# Antibody Fv mutants against a DUF6318 domain-containing protein from Actinomycetota

Target sequence (unprefixed residues): MTETPWPTAVVSAPPSPSPTPTVTPEEELLAQTPENARGEDFASATQFSRFFFAMYPDLFASDGDTQLFEYLTGENCGFCENAVASVAETRELDAYSVGGDVTFPDVLARGGLQDDGYWYVADRFQAAATETFGPDGELLDAALAYSGEVRFRLEYLDDHWRVDEIDLEFDDA

Starting Fv (heavy chain H:, light chain L:, each numbered sequentially): VH: QVQLKQSDAELVKPGASVKISCKASGYIPIFESIHWVKQKPEQGLDWIGYIQLMPGVTKYNEKFKDKVTLTADKSSSTASMHLNSLTSEDSAVYFCKRGPLPSRYWGQGTTLTVSS VL: DILMTQSHKFMSTSVGDRVSITCKASQDVTKSLAWYQQKPGRSPKVLIYSASRRYTGVPDRFTGSGSGTDFTLTISNVQSEDLTDYFCQQLDNDTITFGVGTKLELK

Computed backbone of the complex, before any changes:
């Protein structure tokens, strides 16, 4: 949604024609995030981290892309780099994945703002099994369901969240 | 480009145990599986099973379930295959491979010779 | 489990010829079938995946065909470096099965 700065108050001289505001590519990407994930507070940080982590299986879908995922990550996220590389490998084969839906069984995550200026979110998750298919629907790969704890280090920049680092701890098999 | 490097050839006596390792270099997706394959001389390839490097979830071909134990060390990105109670039937080249996806390279193979 | 059968363990050919190597599955595997080349002392190298799709960098002379149970790898204009072993592989869920292999030899 774009806002136009028109018009000014009646008692001023009529303004010169203003250019119509355009939505930047960055604004279009950020508009895809949930509204309840945009504030600078722990509840929003939790909703952002859940949105971000749940995006992972969608990156591998036949119509998936990594633009929002990459935009929301900083330079230090090894998990994020590995995810993008994995998507690229899948695309090389014209393959796609289904499944992997992530759920968060706990009502509340744990964490908050720390003295280092970062926000920390620790949350339990479950992820469904995945299957990877070639373009004719033939099975190429499968991975089992899993669960564990995801831990985020987040920063709040320019009115939005960015993932600085992700750490995962898996439940025993 | 992820490369898999396997441990050196082994010459062992019957009844012993052996550990064959497979170390990944480069970035590996956290959910990547390492598959193990046996190839006896002049014979085809026999799938042993896999281990998902994180969290260490395994699946075995029933044929190998009592012979093989698969482990992973996430800190070193190394998968290992332990074979117990060795006999001459275990003499083979053993390969590791990233997942079943065809785009991924195999390890170079580790020759195991079981000889009295 | 699915059994993969390669009916010819050895096939003779000459440089420049066309040869076809077959693989038969004991049940329908759709197009979940790959072909590998293996040189002596080396690990397998993928040629074809999804029954008919050439992997990146594989020469056009390698062609895969088939679906269901019957699959063929065809090598046109055989080169001397092609005189080696060829295996089929299928994936059934997360279980892998291989054919026994076909060795292509100089006539």
């Amino acid at each position: 949604m774009t806002e136009t700065p028109w018009p000014t108050a009646v008692v001023s001289a009529p303004p010169s024609p203003s250019p119509t505001p355009t939505v930047t590519p960055e604004e279009e990407l950020l508009a895809q995030t949930p509204e309840n994930a945009r504030g600078e507070d722990f509840a929003s940080a939790t909703q952002f981290s859940r949105f971000f982590f749940a995006m992972y299986p969608d990156l591998f879908a036949s119509d998936g892309d990594t633009q929002l995922f990459e935009y929301l990550t900083g330079e230090n996220c090894g998990f994020c780099e590995n995810a993008v590389a994995s998507v690229a490998e899948t695309r090389e084969l014209d393959a796609y994945s289904v499944g992997g839906d992530v759920t968060f069984p706990d009502v509340l995550a744990r964490g908050g703002l720390q003295d280092d200026g970062y926000w920390y979110v620790a949350d339990r998750f479950q992820a469904a099994a995945t299957e990877t298919f070639g373009p004719d629907g033939e099975l190429l790969d499968a991975a089992l369901a899993y669960s564990g704890e995801v831990r985020f280090r987040l920063e709040y920049l320019d009115d939005h969240w960015r993932v600085d680092e992700i750490d995962l701890e898996f439940d025993d098999a | 480009q992820v490369q898999l490097k396997q441990s050196d050839a082994e010459l062992v006596k019957p009844g012993a145990s052996v550990k064959i390792s497979c170390k990944a270099s480069g970035y590996i997706p956290i959910f990547e599986s390492i598959h193990w394959v046996k190839q006896k001389p002049e014979q085809g390839l026999d799938w042993i099973g896999y281990i998902q490097l994180m969290p260490g979830v395994t699946k075995y071909n029933e044929k190998f379930k009592d012979k093989v134990t698969l482990t992973a060390d996430k800190s070193s990105s190394t998968a290992s295959m332990h074979l117990n109670s060795l006999t001459s039937e275990d003499s083979a080249v053993y390969f590791c491979k990233r997942g079943p996806l065809p785009s991924r390279y195999w390890g170079q193979g580790t020759t195991l010779t079981v000889s009295s | 489990d699915i059994l993969m059968t390669q009916s010819h363990k050895f096939m003779s050919t000459s440089v420049g010829d066309r040869v076809s190597i077959t693989c038969k599955a004991s049940q329908d595997v759709t197009k979940s079938l790959a072909w590998y080349q293996q040189k002596p002392g080396r690990s397998p190298k993928v040629l074809i995946y999804s029954a008919s799709r050439r992997y990146t960098g594989v020469p056009d002379r390698f062609t895969g065909s088939g679906s269901g149970t019957d699959f063929t790898l065809t090598i046109s204009n055989v080169q001397s470096e092609d005189l080696t072993d060829y295996f089929c592989q299928q994936l059934d869920n997360d279980t892998i099965t291989f054919g026994v292999g076909t060795k292509l030899e100089l006539k």

All structures and binding effects described here were computed, and none was measured.

## H:Y50V

The H:Y50V mutant, altered in CDR-H2, was predicted to bind better than the starting design and became the incumbent. The starting Fv could not be placed reliably on the target, and H:Val50 made no persistent contact, so the contacts did not explain the gain.

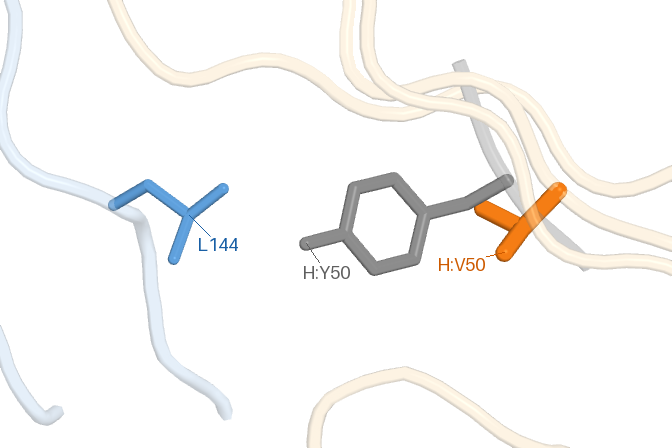
H:Y50V near target Leu144, with the old side chain gray, the new one orange and target residues blue. Here and below, any dashes link polar atoms that lie close in one sampled model; the text goes by what most predictions agree on, which may be fewer bonds.

## H:L101P

Predicted binding was worse with H:L101P in CDR-H3. H:Leu101 had rested against the target's helical Leu93 and strand residues Leu140 and Asp141, whereas the mutant had no dependable pose. Proline shortens the side chain, restricts the backbone and removes its amide hydrogen, any of which may have unsettled the loop.

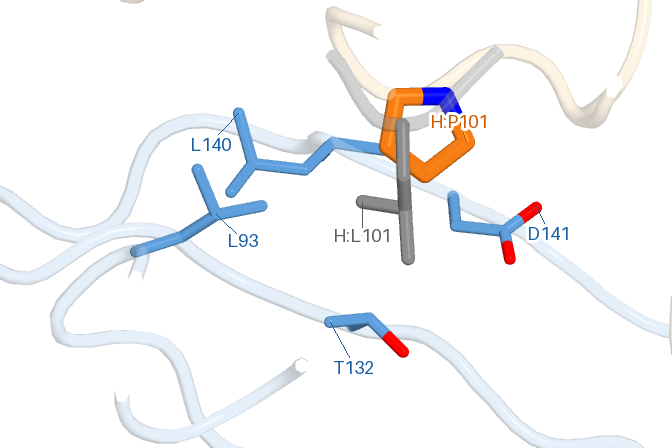
H:L101P with target Leu93, Thr132, Leu140 and Asp141.

## L:S50L

The CDR-L2 mutant L:S50L was predicted to bind worse. L:Ser50 had lain against Glu138, in a target loop, and hydrogen-bonded to it; with leucine, the binding mode became uncertain. A larger, nonpolar side chain lacking the hydroxyl was probably a poor neighbor for this carboxylate.

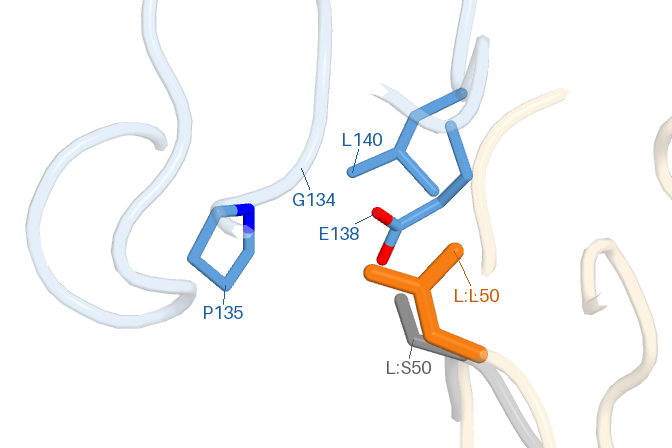
L:S50L laid onto the incumbent's pose, with target Gly134, Pro135, Glu138 and Leu140.

## H:F31K

With H:F31K in CDR-H1, the Fv was predicted to bind better, and the mutation was kept. H:Phe31 had contacted Tyr56 on a target helix, while H:Lys31 lay against the strand residues Thr130 and Ala143. A flexible, positive side chain may have suited this acidic target, although no salt bridge from it was seen.

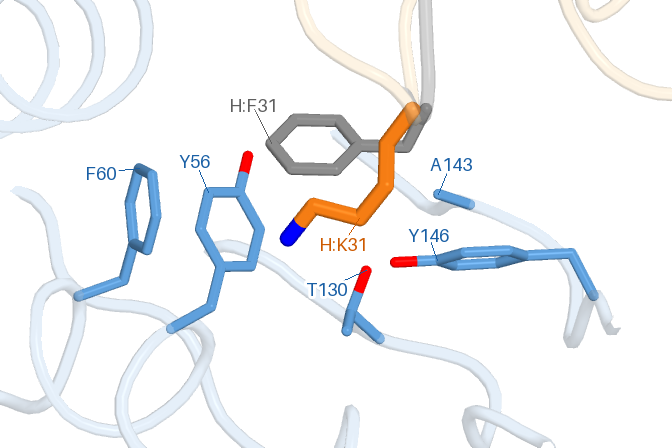
H:F31K with target Tyr56, Phe60, Thr130, Ala143 and Tyr146.

## H:I30N

H:I30N, also in CDR-H1, gave a mutant predicted to bind worse. H:Ile30 had occupied a hydrophobic patch formed by target Tyr56, Phe79, Tyr146, Leu168 and Phe170, of which asparagine retained only Phe170. H:Met54 gained Tyr146, but H:Lys31 left Thr130 and Ala143. The polar amide was presumably ill matched to these aromatic and aliphatic surroundings.

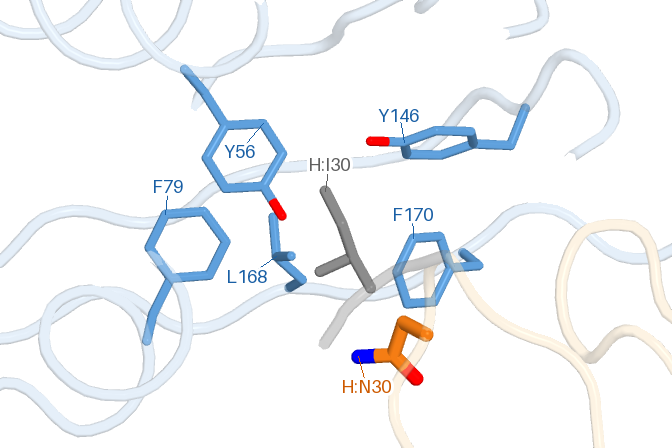
H:I30N with target Tyr56, Phe79, Tyr146, Leu168 and Phe170.

## L:S32E

The L:S32E mutant, in CDR-L1, was predicted to bind far worse. L:Ser32 had hydrogen-bonded to the backbone of target Leu139, a residue that glutamate merely grazed. H:Val57 lost Leu144 and H:Pro102 lost Leu93, while L:Arg53 gained a salt bridge to Asp136. Glutamate was probably too long for the serine's place and may have been repelled by the acidic loop carrying Glu138.

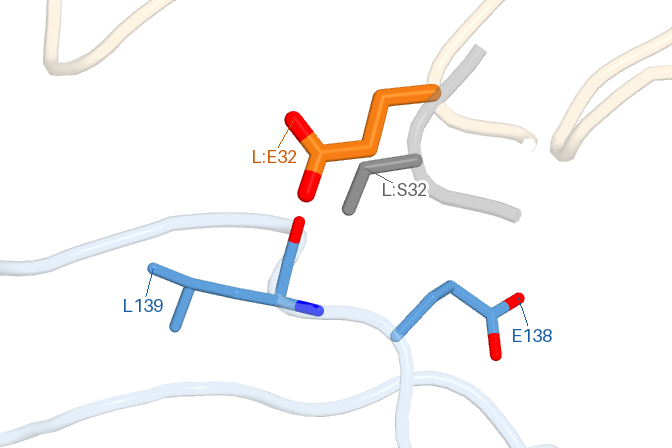
L:S32E with target Glu138 and Leu139.

## H:P100V

In CDR-H3, H:P100V led to worse predicted binding. H:Pro100 had sat against target Asp141, which valine scarcely reached. H:Leu101 also lost Leu93, and Glu89 exchanged a hydrogen bond with H:Ser103 for a salt bridge with H:Arg98. The branched side chain may have altered how the loop approached the target strand.

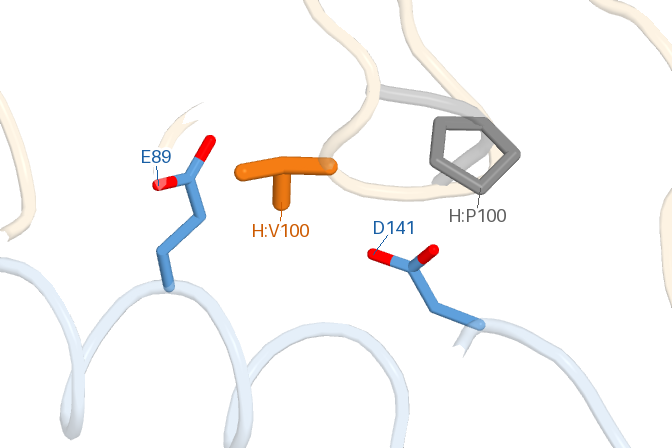
H:P100V with target Glu89 and Asp141, the incumbent laid onto the mutant's pose.

## H:R104G

The CDR-H3 mutant H:R104G was predicted to bind worse. H:Arg104 had lain along the target's helical Glu89 and formed a salt bridge with it, whereas glycine made no lasting contact. H:Arg98 paired with Glu89 instead, but apparently did not make up for the long, charged side chain that was removed.

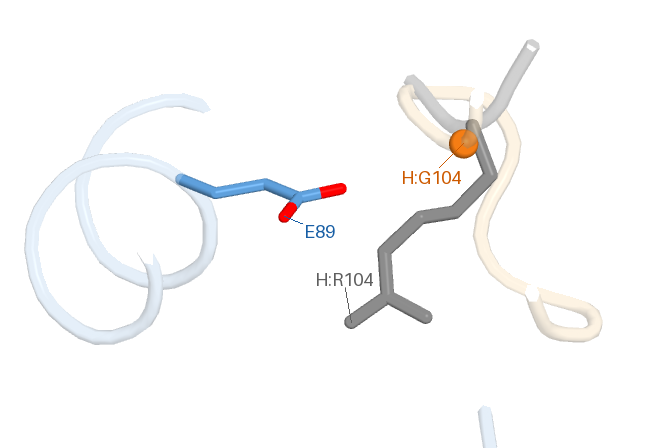
H:R104G with target Glu89.

## H:P55A

Replacing a CDR-H2 proline, H:P55A was predicted to bind worse. H:Pro55 had only brushed target Asp171 and Ala173, while alanine contacted Tyr146 and Phe170, so the local contacts did not account for the decline. The cost may have arisen in CDR-H3, where H:Ser103 and H:Arg104 lost contacts with Glu89, although H:Arg98 gained a salt bridge to it.

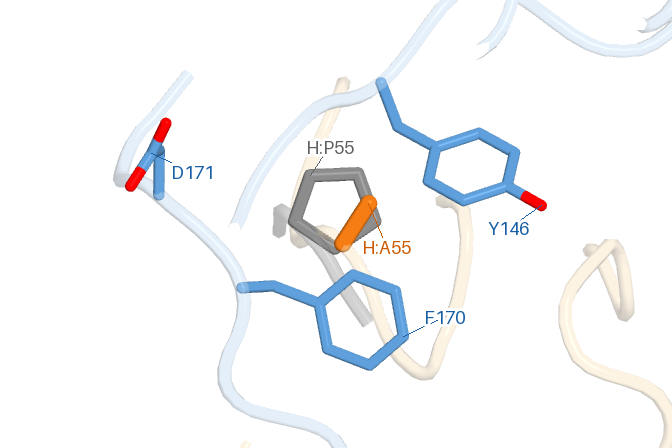
H:P55A with target Tyr146, Phe170 and Asp171.

## H:L101V

Binding was predicted to be worse for H:L101V. Valine preserved the leucine's contacts with target Leu140 and Asp141 but not with Leu93. H:Pro102 also lost Leu93 and H:Ser103 lost Glu89, although H:Tyr27 gained contacts on the same helix. Together with the proline mutant, this suggested that leucine's length and shape helped seat CDR-H3.

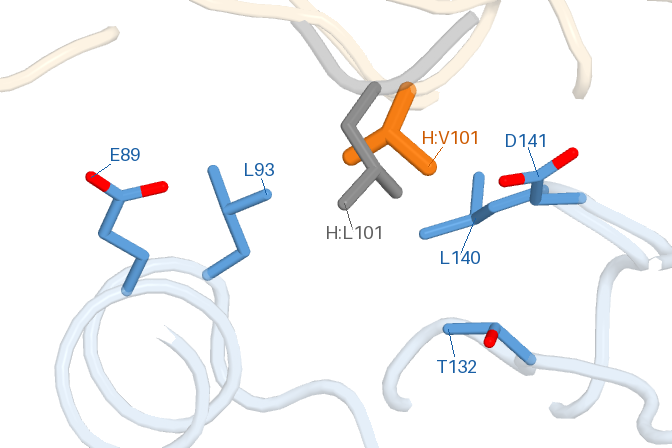
H:L101V with target Glu89, Leu93, Thr132, Leu140 and Asp141.

## H:P100G

The H:P100G mutant was predicted to bind better and replaced the incumbent. Where proline had simply touched target Asp141, the glycine backbone hydrogen-bonded to it. H:Leu101 formed a backbone-to-backbone hydrogen bond with Leu140, and H:Arg98 a salt bridge with Glu89. Glycine's small size and flexibility probably let the main chain approach the strand. H:Leu101 gave up its packing against Leu93 and Asp141, so those contacts were evidently dispensable in this arrangement.

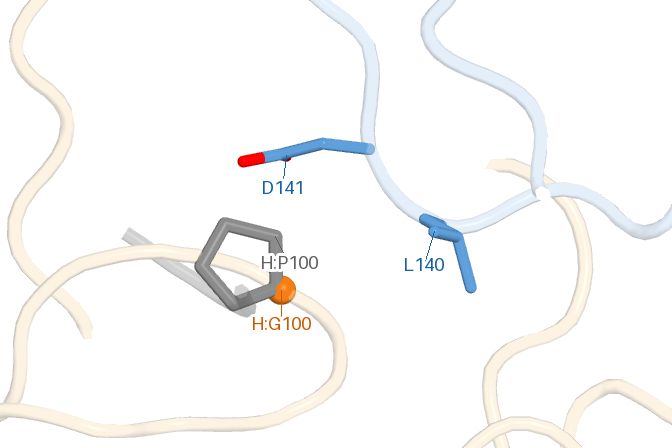
H:P100G with target Leu140 and Asp141.

## H:I30L

H:I30L left predicted binding about the same, and the incumbent was retained. Leucine kept the isoleucine's contacts with target Tyr56, Phe79, Tyr146 and Phe170, missing only Leu168. The framework residue H:Lys74 traded a salt bridge with Asp172 for contact with Phe170. Set beside the asparagine mutant, this implied that hydrophobicity mattered more here than exact branching.

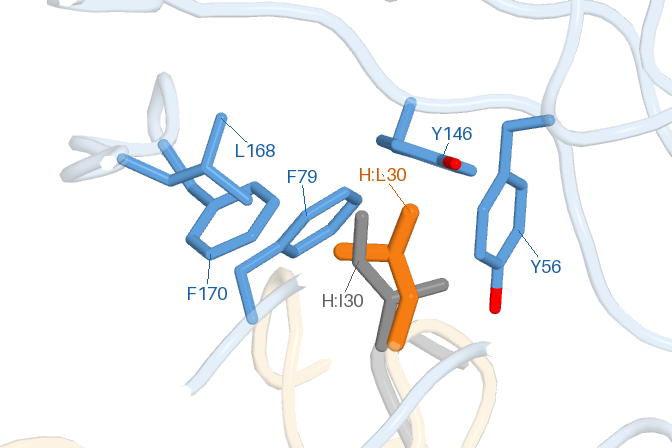
H:I30L with target Tyr56, Phe79, Tyr146, Leu168 and Phe170.

## H:G100L

The Fv carrying H:G100L was predicted to bind worse. Leucine leaned against target Asp141, but the backbone hydrogen bond made by glycine disappeared. H:Arg104 also lost interactions with Glu89, Glu92 and Leu93. Since proline and valine had likewise been less favorable than glycine, side-chain bulk here seemed to hinder the backbone's approach.

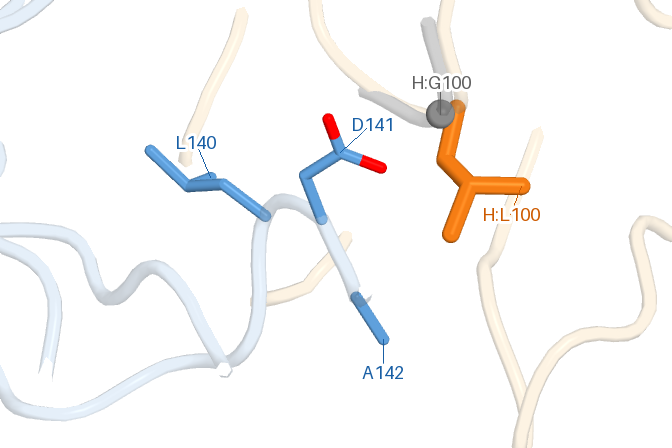
H:G100L with target Leu140, Asp141 and Ala142.

## H:P55I

For H:P55I, predicted binding was essentially unchanged, and the mutation was not adopted. Proline had contacted target Ala173, whereas isoleucine met Tyr146 and Phe170. H:Lys31 gained hydrogen bonds to Ser97 and Thr132, but H:Gly100 lost its bond to Asp141 and H:Lys74 its salt bridge to Asp172. These changes may have canceled out; as with alanine, reaching the aromatic residues brought no net benefit.

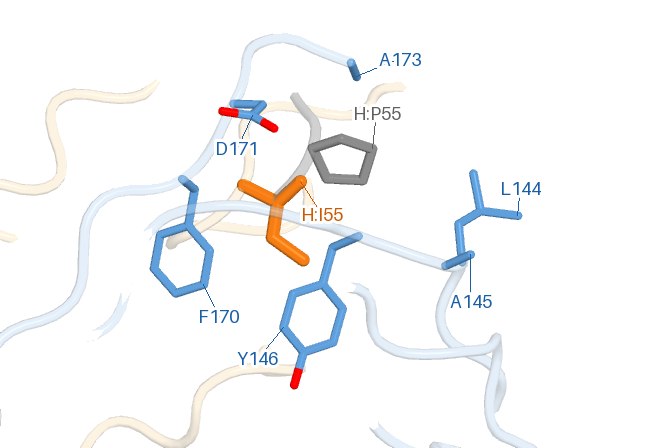
H:P55I with target Leu144, Ala145, Tyr146, Phe170, Asp171 and Ala173.

## H:P29D

The CDR-H1 mutant H:P29D was predicted to bind better and became the incumbent. H:Pro29 had only skimmed target Ser86. Aspartate nestled against Tyr56, Asn82 and Ser86, hydrogen-bonding to Tyr56 and the Ala83 backbone. The H:Ile28 backbone bonded to Asn82 and H:Lys31 moved against Tyr56 and Phe60, while H:Ile30 lost Phe170. Despite the target's acidity, this helical site offered uncharged hydrogen-bond donors, which probably suited a short carboxylate.

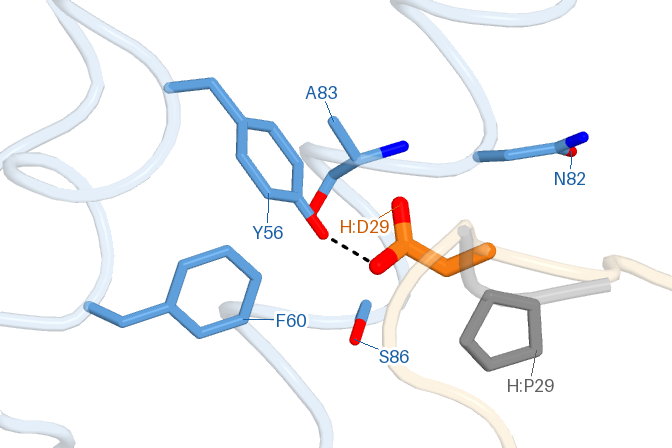
H:P29D with target Tyr56, Phe60, Asn82, Ala83 and Ser86.

## H:V50Y

The reversion H:V50Y was predicted to bind about as well as the incumbent, so valine stayed. Tyrosine reached target Leu144, whereas valine had lacked a stable partner. H:Ile30 regained Phe170, and H:Asp29 lost its bond to the Ala83 backbone. Valine's early advantage thus appeared to depend on the surrounding sequence.

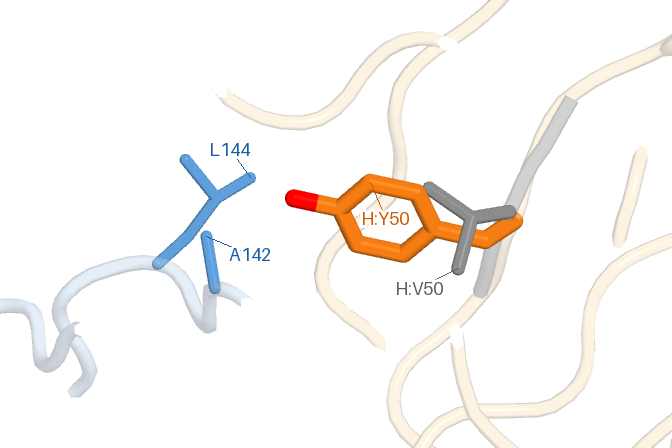
H:V50Y with target Ala142 and Leu144.

## Final design

The best design carried H:P29D/F31K/Y50V/P100G with an unchanged light chain. It was predicted to bind far better than the starting Fv, and its interface was modelled with confidence.

Final Fv: VH: QVQLKQSDAELVKPGASVKISCKASGYIDIKESIHWVKQKPEQGLDWIGVIQLMPGVTKYNEKFKDKVTLTADKSSSTASMHLNSLTSEDSAVYFCKRGGLPSRYWGQGTTLTVSS VL: DILMTQSHKFMSTSVGDRVSITCKASQDVTKSLAWYQQKPGRSPKVLIYSASRRYTGVPDRFTGSGSGTDFTLTISNVQSEDLTDYFCQQLDNDTITFGVGTKLELK

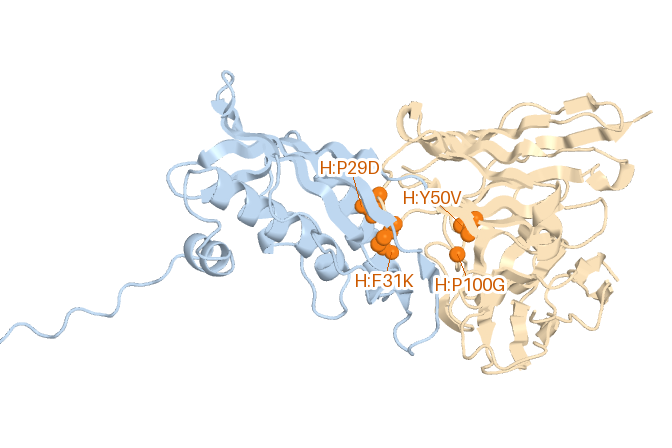
The final complex, with the target pale blue, the Fv pale orange and side chains differing from the start as orange spheres.

## What the predictions favored

In CDR-H1, the predictions favored a short hydrogen-bond acceptor, H:Asp29, beside target Tyr56 and Asn82, and an aliphatic residue, H:Ile30 or leucine, against the patch around Phe79 and Tyr146. Lysine was preferred to phenylalanine at H:31, where it finally contacted Tyr56, Phe60 and Thr132.

In CDR-H3, they favored H:Gly100 followed by H:Leu101, whose backbones bonded to target Asp141 and Leu140, and the positive H:Arg104, which joined H:Arg98 at Glu89. In the light chain, the small hydroxyl side chains of L:Ser32 and L:Ser50 suited the Leu139 backbone and Glu138. H:50 accepted valine or tyrosine in the final background, and H:55 tolerated isoleucine in place of proline, but not alanine.

The predictions disfavored a polar amide at H:30, bulk at H:100, shorter residues at H:101, loss of the H:104 arginine, leucine at L:50 and, most strongly, glutamate at L:32 beside the target's acidic loop.